Interviewer: What chemical problem does this site on the Nostoc guanylate cyclase pose?

Designer: It mixes oily side chains with charged and polar ones across helices, strands and loops. A binder has to cover the former without stranding the latter away from water. All the structures and binding outcomes here are computed predictions, not measurements.

Interviewer: The target sequence is: MLSPELLAKAFPFHFAFSRNREIVQTGEVLERISPEPLVGKLIEQHFQINRPKILIDFDAISKQPRALFILEFLHNGMQLKGQMMYQPEEEVIFFLGSPWITDTTSLAPLGIKLK

The starting binder, a 63-residue helical miniprotein, is: SEEEEKRLQQKIELVEFAMKAAKKNPSPEVSERIEKVVLRFAVEGDITLEEAKEEIRRIVRDN

Predicted starting complex, target first:
Amino acid sequence: MLSPELLAKAFPFHFAFSRNREIVQTGEVLERISPEPLVGKLIEQHFQINRPKILIDFDAISKQPRALFILEFLHNGMQLKGQMMYQPEEEVIFFLGSPWITDTTSLAPLGIKLK
Amino acid sequence: SEEEEKRLQQKIELVEFAMKAAKKNPSPEVSERIEKVVLRFAVEGDITLEEAKEEIRRIVRDN
């Protein structure tokens, strides 16, 4: 099985959650821009699913492996575009995504700083 | 941008490919070698998606 450290490096904005909607892992950048630690928190405390229109529910999300998800980070309104990858052996779902930036937005209002 | 979206999809594709390959040969040594290939593509960017897949196939085939 591939390590959490690999995923943190490959997907700086990823997170993973358990069946109870508890965040168990995050990418380095997502953790850095969050005002508080995300691990141990519930998904719905920090994110909403803007597309597809489904509930934040492990089983419902696990049945959408090819869907393109748009999430919103509630702290700053940053939208994340990606896919949900279910790993049944670990009983987790990985959201593997990146910032979705439109022509009408910039990184500065979202709290994302380039080095 | 279209380039950033394409790269994200390629990284996801490679990770799915790599996880599938690692399950076929569930040894820690095989998994570690596969991880190094994924990092070369996803972080270092010094190989292509197809080169990464071929190297992973070789790792699986040789073990």
């Amino acid at each position: 099985m591939l390590s959490p450290e690999l995923l943190a490096k490959a997907f700086p904005f990823h997170f993973a959650f358990s069946r109870n909607r508890e965040i168990v892992q995050t990418g380095e950048v997502l953790e850095r821009i969050s005002p508080e630690p995300l691990v141990g928190k519930l998904i719905e405390q920090h994110f909403q699913i803007n597309r597809p229109k489904i509930l934040i529910d492990f089983d419902a999300i696990s049945k959408q492996p090819r869907a393109l998800f748009i999430l919103e980070f509630l702290h700053n309104g940053m939208q994340l575009k990606g896919q949900m990858m279910y790993q049944p052996e670990e009983e987790v779902i990985f959201f593997l995504g990146s910032p979705w930036i439109t022509d009408t937005t910039s990184l500065a209002p979202l709290g994302i700083k380039l080095k | 941008s279209e380039e950033e979206e394409k790269r994200l999809q390629q990284k996801i594709e490679l990770v799915e490919f790599a996880m599938k390959a690692a399950k076929k040969n569930p040894s820690p040594e095989v998994s570690e070698r596969i991880e190094k290939v994924v990092l070369r593509f996803a972080v270092e960017g010094d190989i292509t998606l197809e080169e990464a897949k071929e190297e992973i196939r070789r790792i699986v085939r040789d073990n």

Each candidate mutates the binder and is compared with the incumbent, the best design so far. Is K11R worth pursuing for binding?

Designer: No, it is predicted to bind worse. K11, in the binder's first helix, rests against target F11 and hydrogen-bonds to the backbone of target A10. Arginine keeps the charge, but its broader tip may suit that spot less well. No reliable bound structure emerges to check this.

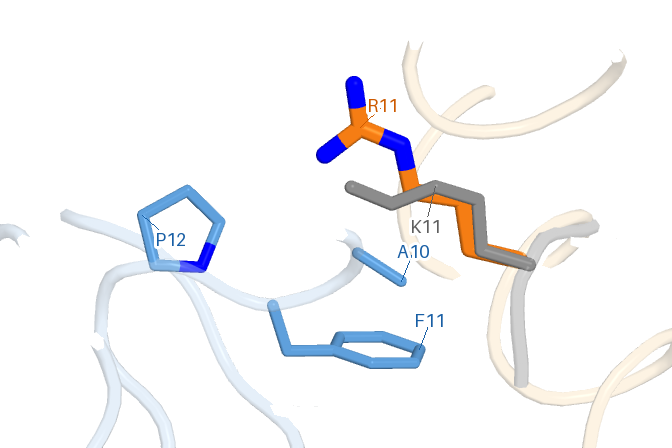
K11R beside target A10, F11 and P12, with the old side chain gray, the new one orange and target residues blue. Here and below, any dashes link polar atoms that lie close in one sampled model; a bond that most other predictions lack is treated as absent in the text.

Interviewer: True or false: E5Y/L8H/I12M/V43W would cost the binder some binding.

Designer: True, the predicted loss is large. The mutations remove E5's salt bridge to target K81, replace L8 and I12 around target F11, and put a bulky ring beside target K9. The complex cannot be modelled with confidence, and no single mutation can be blamed.

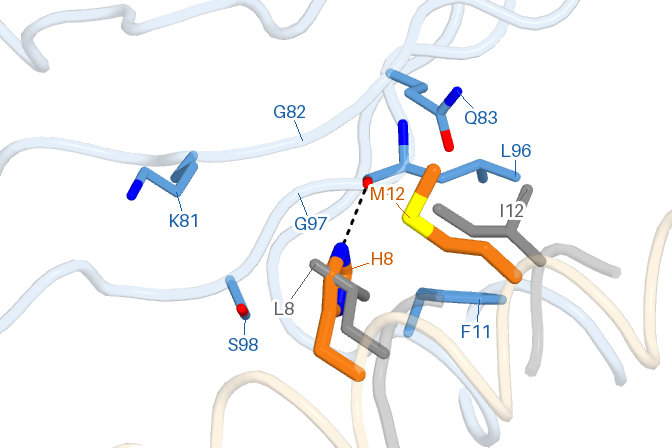
L8H and I12M with target F11, K81, Q83 and L96.

Interviewer: Does E16P weaken binding?

Designer: Yes, in the prediction it does. Proline sits closer against target M85 than the glutamate, and binder K23 gains a salt bridge to target E89. But proline lacks a backbone NH and probably strains the first helix.

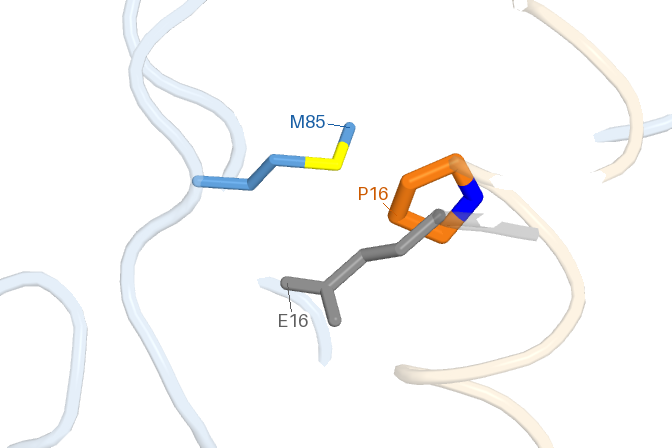
E16P beside target M85.

Interviewer: Tag E5D/E16K as better, worse or tie.

Designer: Better, as predicted, and it becomes the incumbent. The shorter D5 keeps the salt bridge to target K81, while K16 lies against target M85, which E16 only grazes. Lysine's long hydrocarbon stem plausibly suits methionine, though the two mutations share the credit.

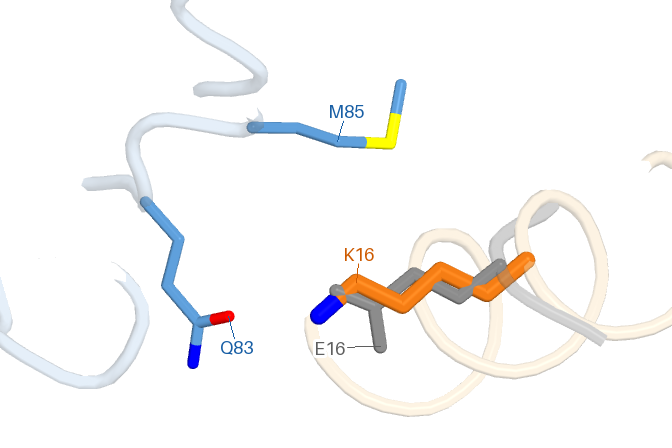
E16K with target Q83 and M85.

Interviewer: Is I12Y/V15L/I34F/E35M bad news for binding?

Designer: Yes, the outlook is far worse, with no dependable model of the complex. Binder residues 12 and 15, both against target F11, grow larger, as does residue 34. Methionine also cannot keep E35's hydrogen bonds to target S3. Crowding is a plausible cause.

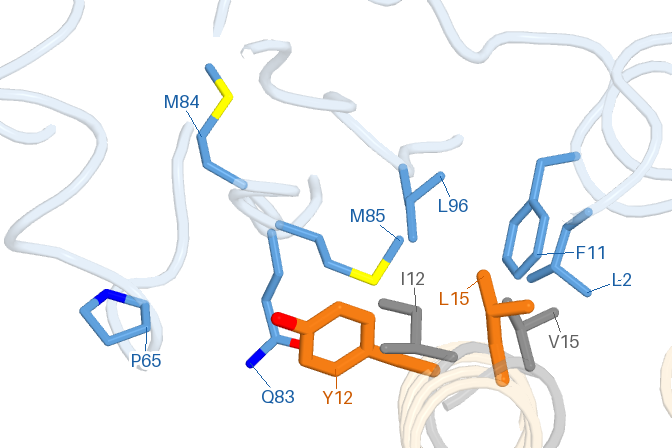
I12Y and V15L with target F11, Q83, M85 and L96.

Interviewer: Is A42V worth pursuing?

Designer: Not for binding, which is predicted to be about the same. Either residue at this second-helix position touches target A10. Binder K16 gains a hydrogen bond to the backbone of target P65, but binder V43 leaves target K9. The incumbent stays.

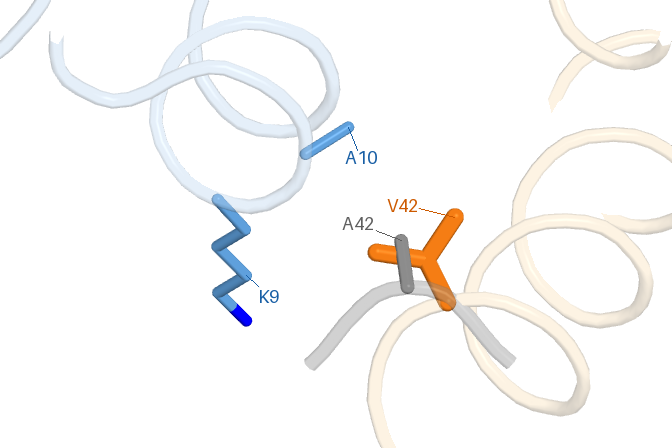
A42V beside target K9 and A10.

Interviewer: True or false: I12M/E35A would sacrifice some binding.

Designer: True, much of the predicted binding goes, along with any trustworthy placement of the binder. Flexible methionine replaces a branched side chain seated on target F11, Q83 and L96, and alanine gives up the hydrogen bonds to target S3. Either could matter.

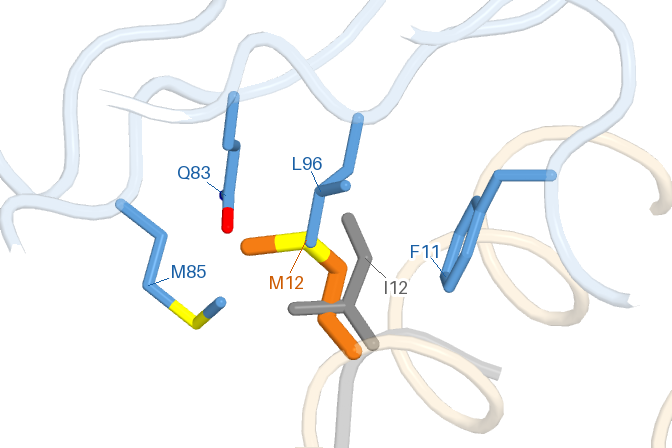
I12M with target F11, Q83, M85 and L96.

Interviewer: Does M19S weaken binding?

Designer: No, predicted binding looks about unchanged. M19, in the first helix, touches target L2 and M85, while serine keeps only L2. That suggests the methionine adds little here. The incumbent is kept.

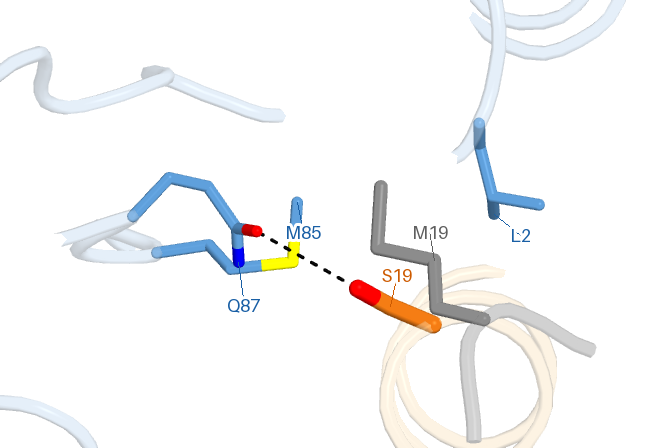
M19S with target L2, M85 and Q87.

Interviewer: And M19F: better, worse or tie?

Designer: Better in the modelling, so it takes over as incumbent. The ring keeps target L2 and M85 and also reaches L7, Q87 and F94. Binder V15 now meets target L7 too, and binder K16 bonds to the target's P65 backbone. A broad, rigid ring seems to fill this mostly oily hollow as neither methionine nor serine does.

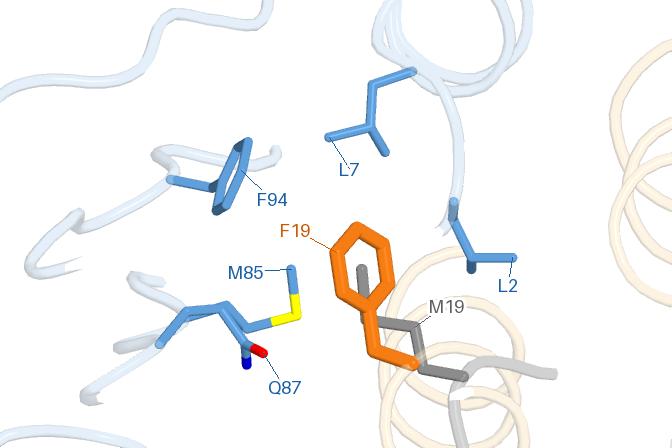
M19F with target L2, L7, M85, Q87 and F94.

Interviewer: Does A18W spell trouble for binding?

Designer: Yes, the computed drop is large. Tryptophan presses on target L2, which alanine only brushes, but contacts shift along the first helix: binder L8, V15 and K16 lose target K81, L7 and M85, respectively. The ring probably pushes the helix out of position.

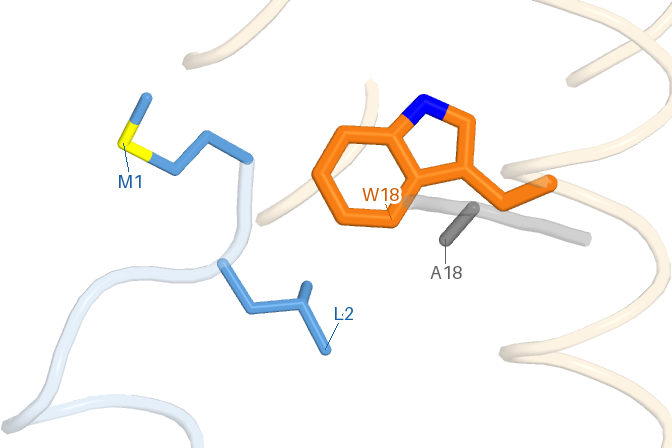
A18W beside target M1 and L2.

Interviewer: Is Q9F/K24E/E35S/L49F worth taking further?

Designer: Yes, it is predicted to bind better and becomes the incumbent. Binder F9 finds target L68, where glutamine has no lasting contact. S35 keeps target L6 but gives up L2 and the hydrogen bonds to S3, so those bonds are dispensable in this combination. Binder residues 24 and 49 make no regular contact before or after. The new oily pairing may help, but nothing isolates it.

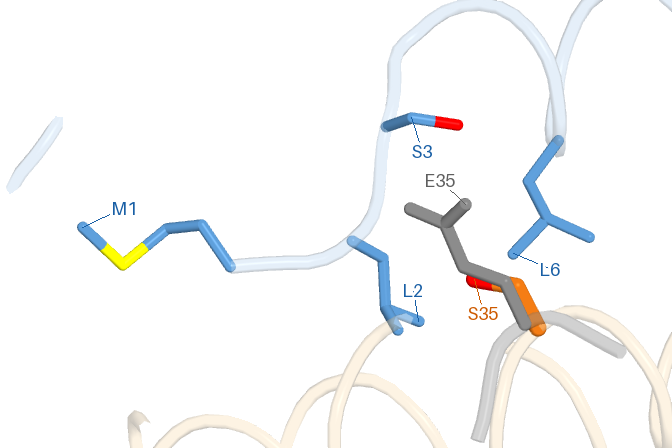
E35S with target M1, L2, S3 and L6.

Interviewer: True or false: D5P/L8Y/K11R/V15A would give up some binding.

Designer: True, and the expected loss is large. Y8 gains hydrogen bonds to the target backbone at K81, L96 and G97. However, P5 loses the salt bridge to target K81, R11 loses the bond to target A10, and A15 keeps target F11 while leaving L7, M85 and L96. Together, those losses seem to outweigh the new bonds.

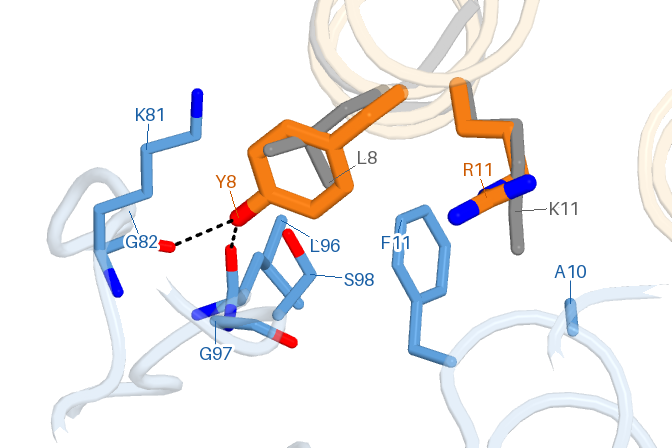
L8Y and K11R with target A10, F11, K81, L96 and G97.

Interviewer: Does E13Q/A18L weaken binding?

Designer: Yes, sharply, by the prediction. Binder residue 13 loses only a faint touch on target Q83. L18 leans on target L2, while binder F19 loses target L7 and binder A22 loses L2. The resemblance to A18W suggests that position 18 has little room, though E13Q may contribute.

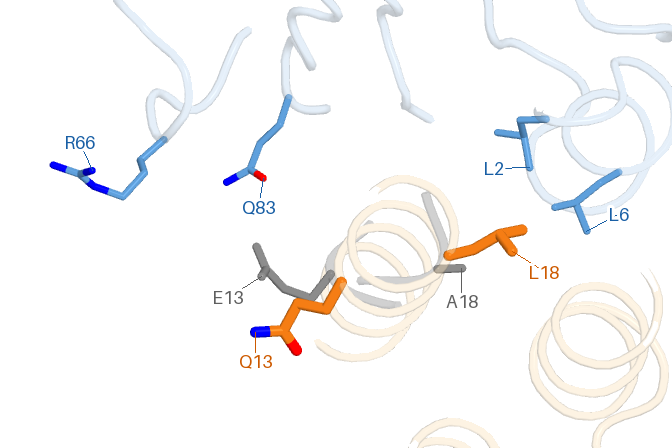
A18L and E13Q with target L2, L6, R66 and Q83.

Interviewer: Which tag fits K16G: better, worse or tie?

Designer: Worse, as computed. In the incumbent, K16 lies on target M85 and hydrogen-bonds to target Q83 and the P65 backbone. Glycine loses both bonds and hardly reaches M85. Like proline, it is also a poor helix former, which may add to the cost.

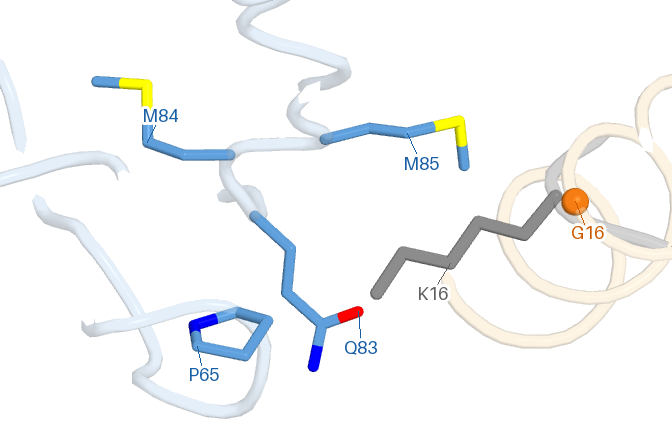
K16G with target P65, Q83, M84 and M85.

Interviewer: Is I12V bad news?

Designer: Yes, predicted binding falls. Valine still touches target F11, Q83 and L96 but no longer reaches G82, and binder K16 loses its bond to Q83. One missing carbon matters, which suggests a close fit.

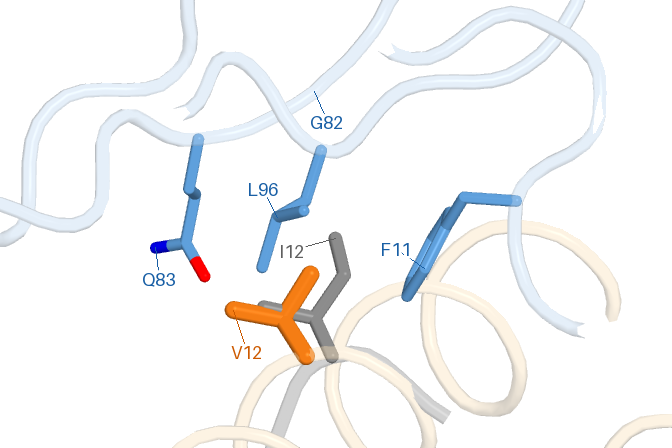
I12V with target F11, G82, Q83 and L96.

Interviewer: Does K11L merit pursuing?

Designer: No, it is expected to bind worse. Leucine sits against target A10 and F11 but cannot hydrogen-bond to the A10 backbone. With arginine also faring worse, this spot seems to prefer lysine's slender stem and compact amine.

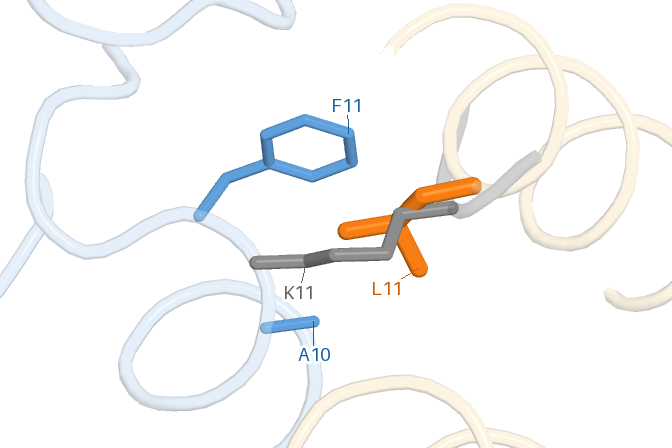
K11L beside target A10 and F11.

Interviewer: True or false: L8K/I12L/A22M/L39M would cost some binding.

Designer: True, predicted binding is far worse, and the binder's placement is uncertain. K8 brings a positive charge near target K81, L12 shifts the branch point of a closely fitted side chain, M22 adds bulk by target L2, and M39 alters the contact with target L6 and K9. Their effects cannot be separated.

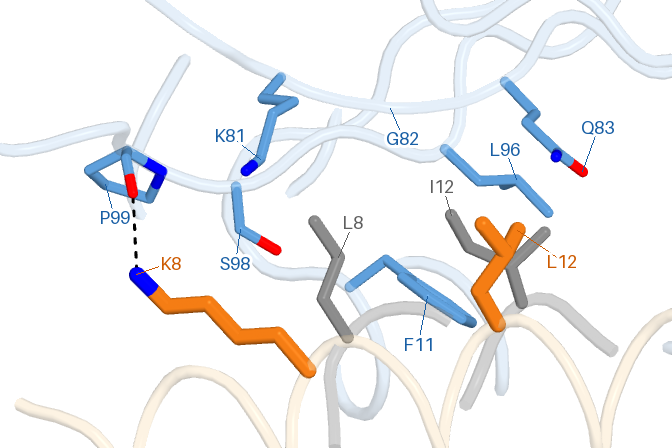
I12L and L8K with target F11, K81, Q83 and L96.

Interviewer: Which design comes out best overall?

Designer: The one carrying E5D/Q9F/E16K/M19F/K24E/E35S/L49F. It is predicted to bind far better than the start, with a confidently modelled interface.

Its sequence is: SEEEDKRLFQKIELVKFAFKAAKENPSPEVSERISKVVLRFAVEGDITFEEAKEEIRRIVRDN

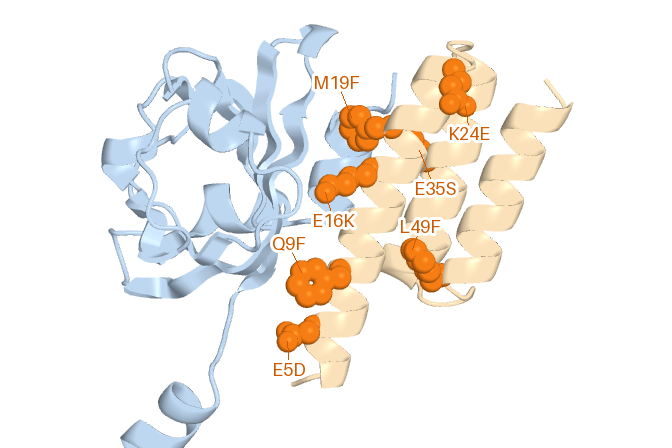
The final complex, with the target pale blue, the binder pale orange and side chains that differ from the start as orange spheres.

Interviewer: So what does this target want from a binder?

Designer: The predictions favor a first helix fitted closely to the oily patch around target L2, L7, F11, M85 and L96. On the binder, that means isoleucine at 12, an aromatic ring at 19 and lysines at 11 and 16, whose stems cover nonpolar surface while their tips make hydrogen bonds. Valine at 15 and phenylalanine at 9 add nonpolar contact, though neither is tested alone.

At the rim, the best model pairs binder D5 with target K81, and binder K23 with target E89 and E90. The second helix covers target L2, L6, K9 and A10 with mostly nonpolar side chains, accepting serine at 35 and either alanine or valine at 42.

The predictions argue against bulk at binder position 18, proline or glycine at 16, and replacing K11 or I12 even with close relatives. They favor added contact where it leaves the neighboring side chains seated.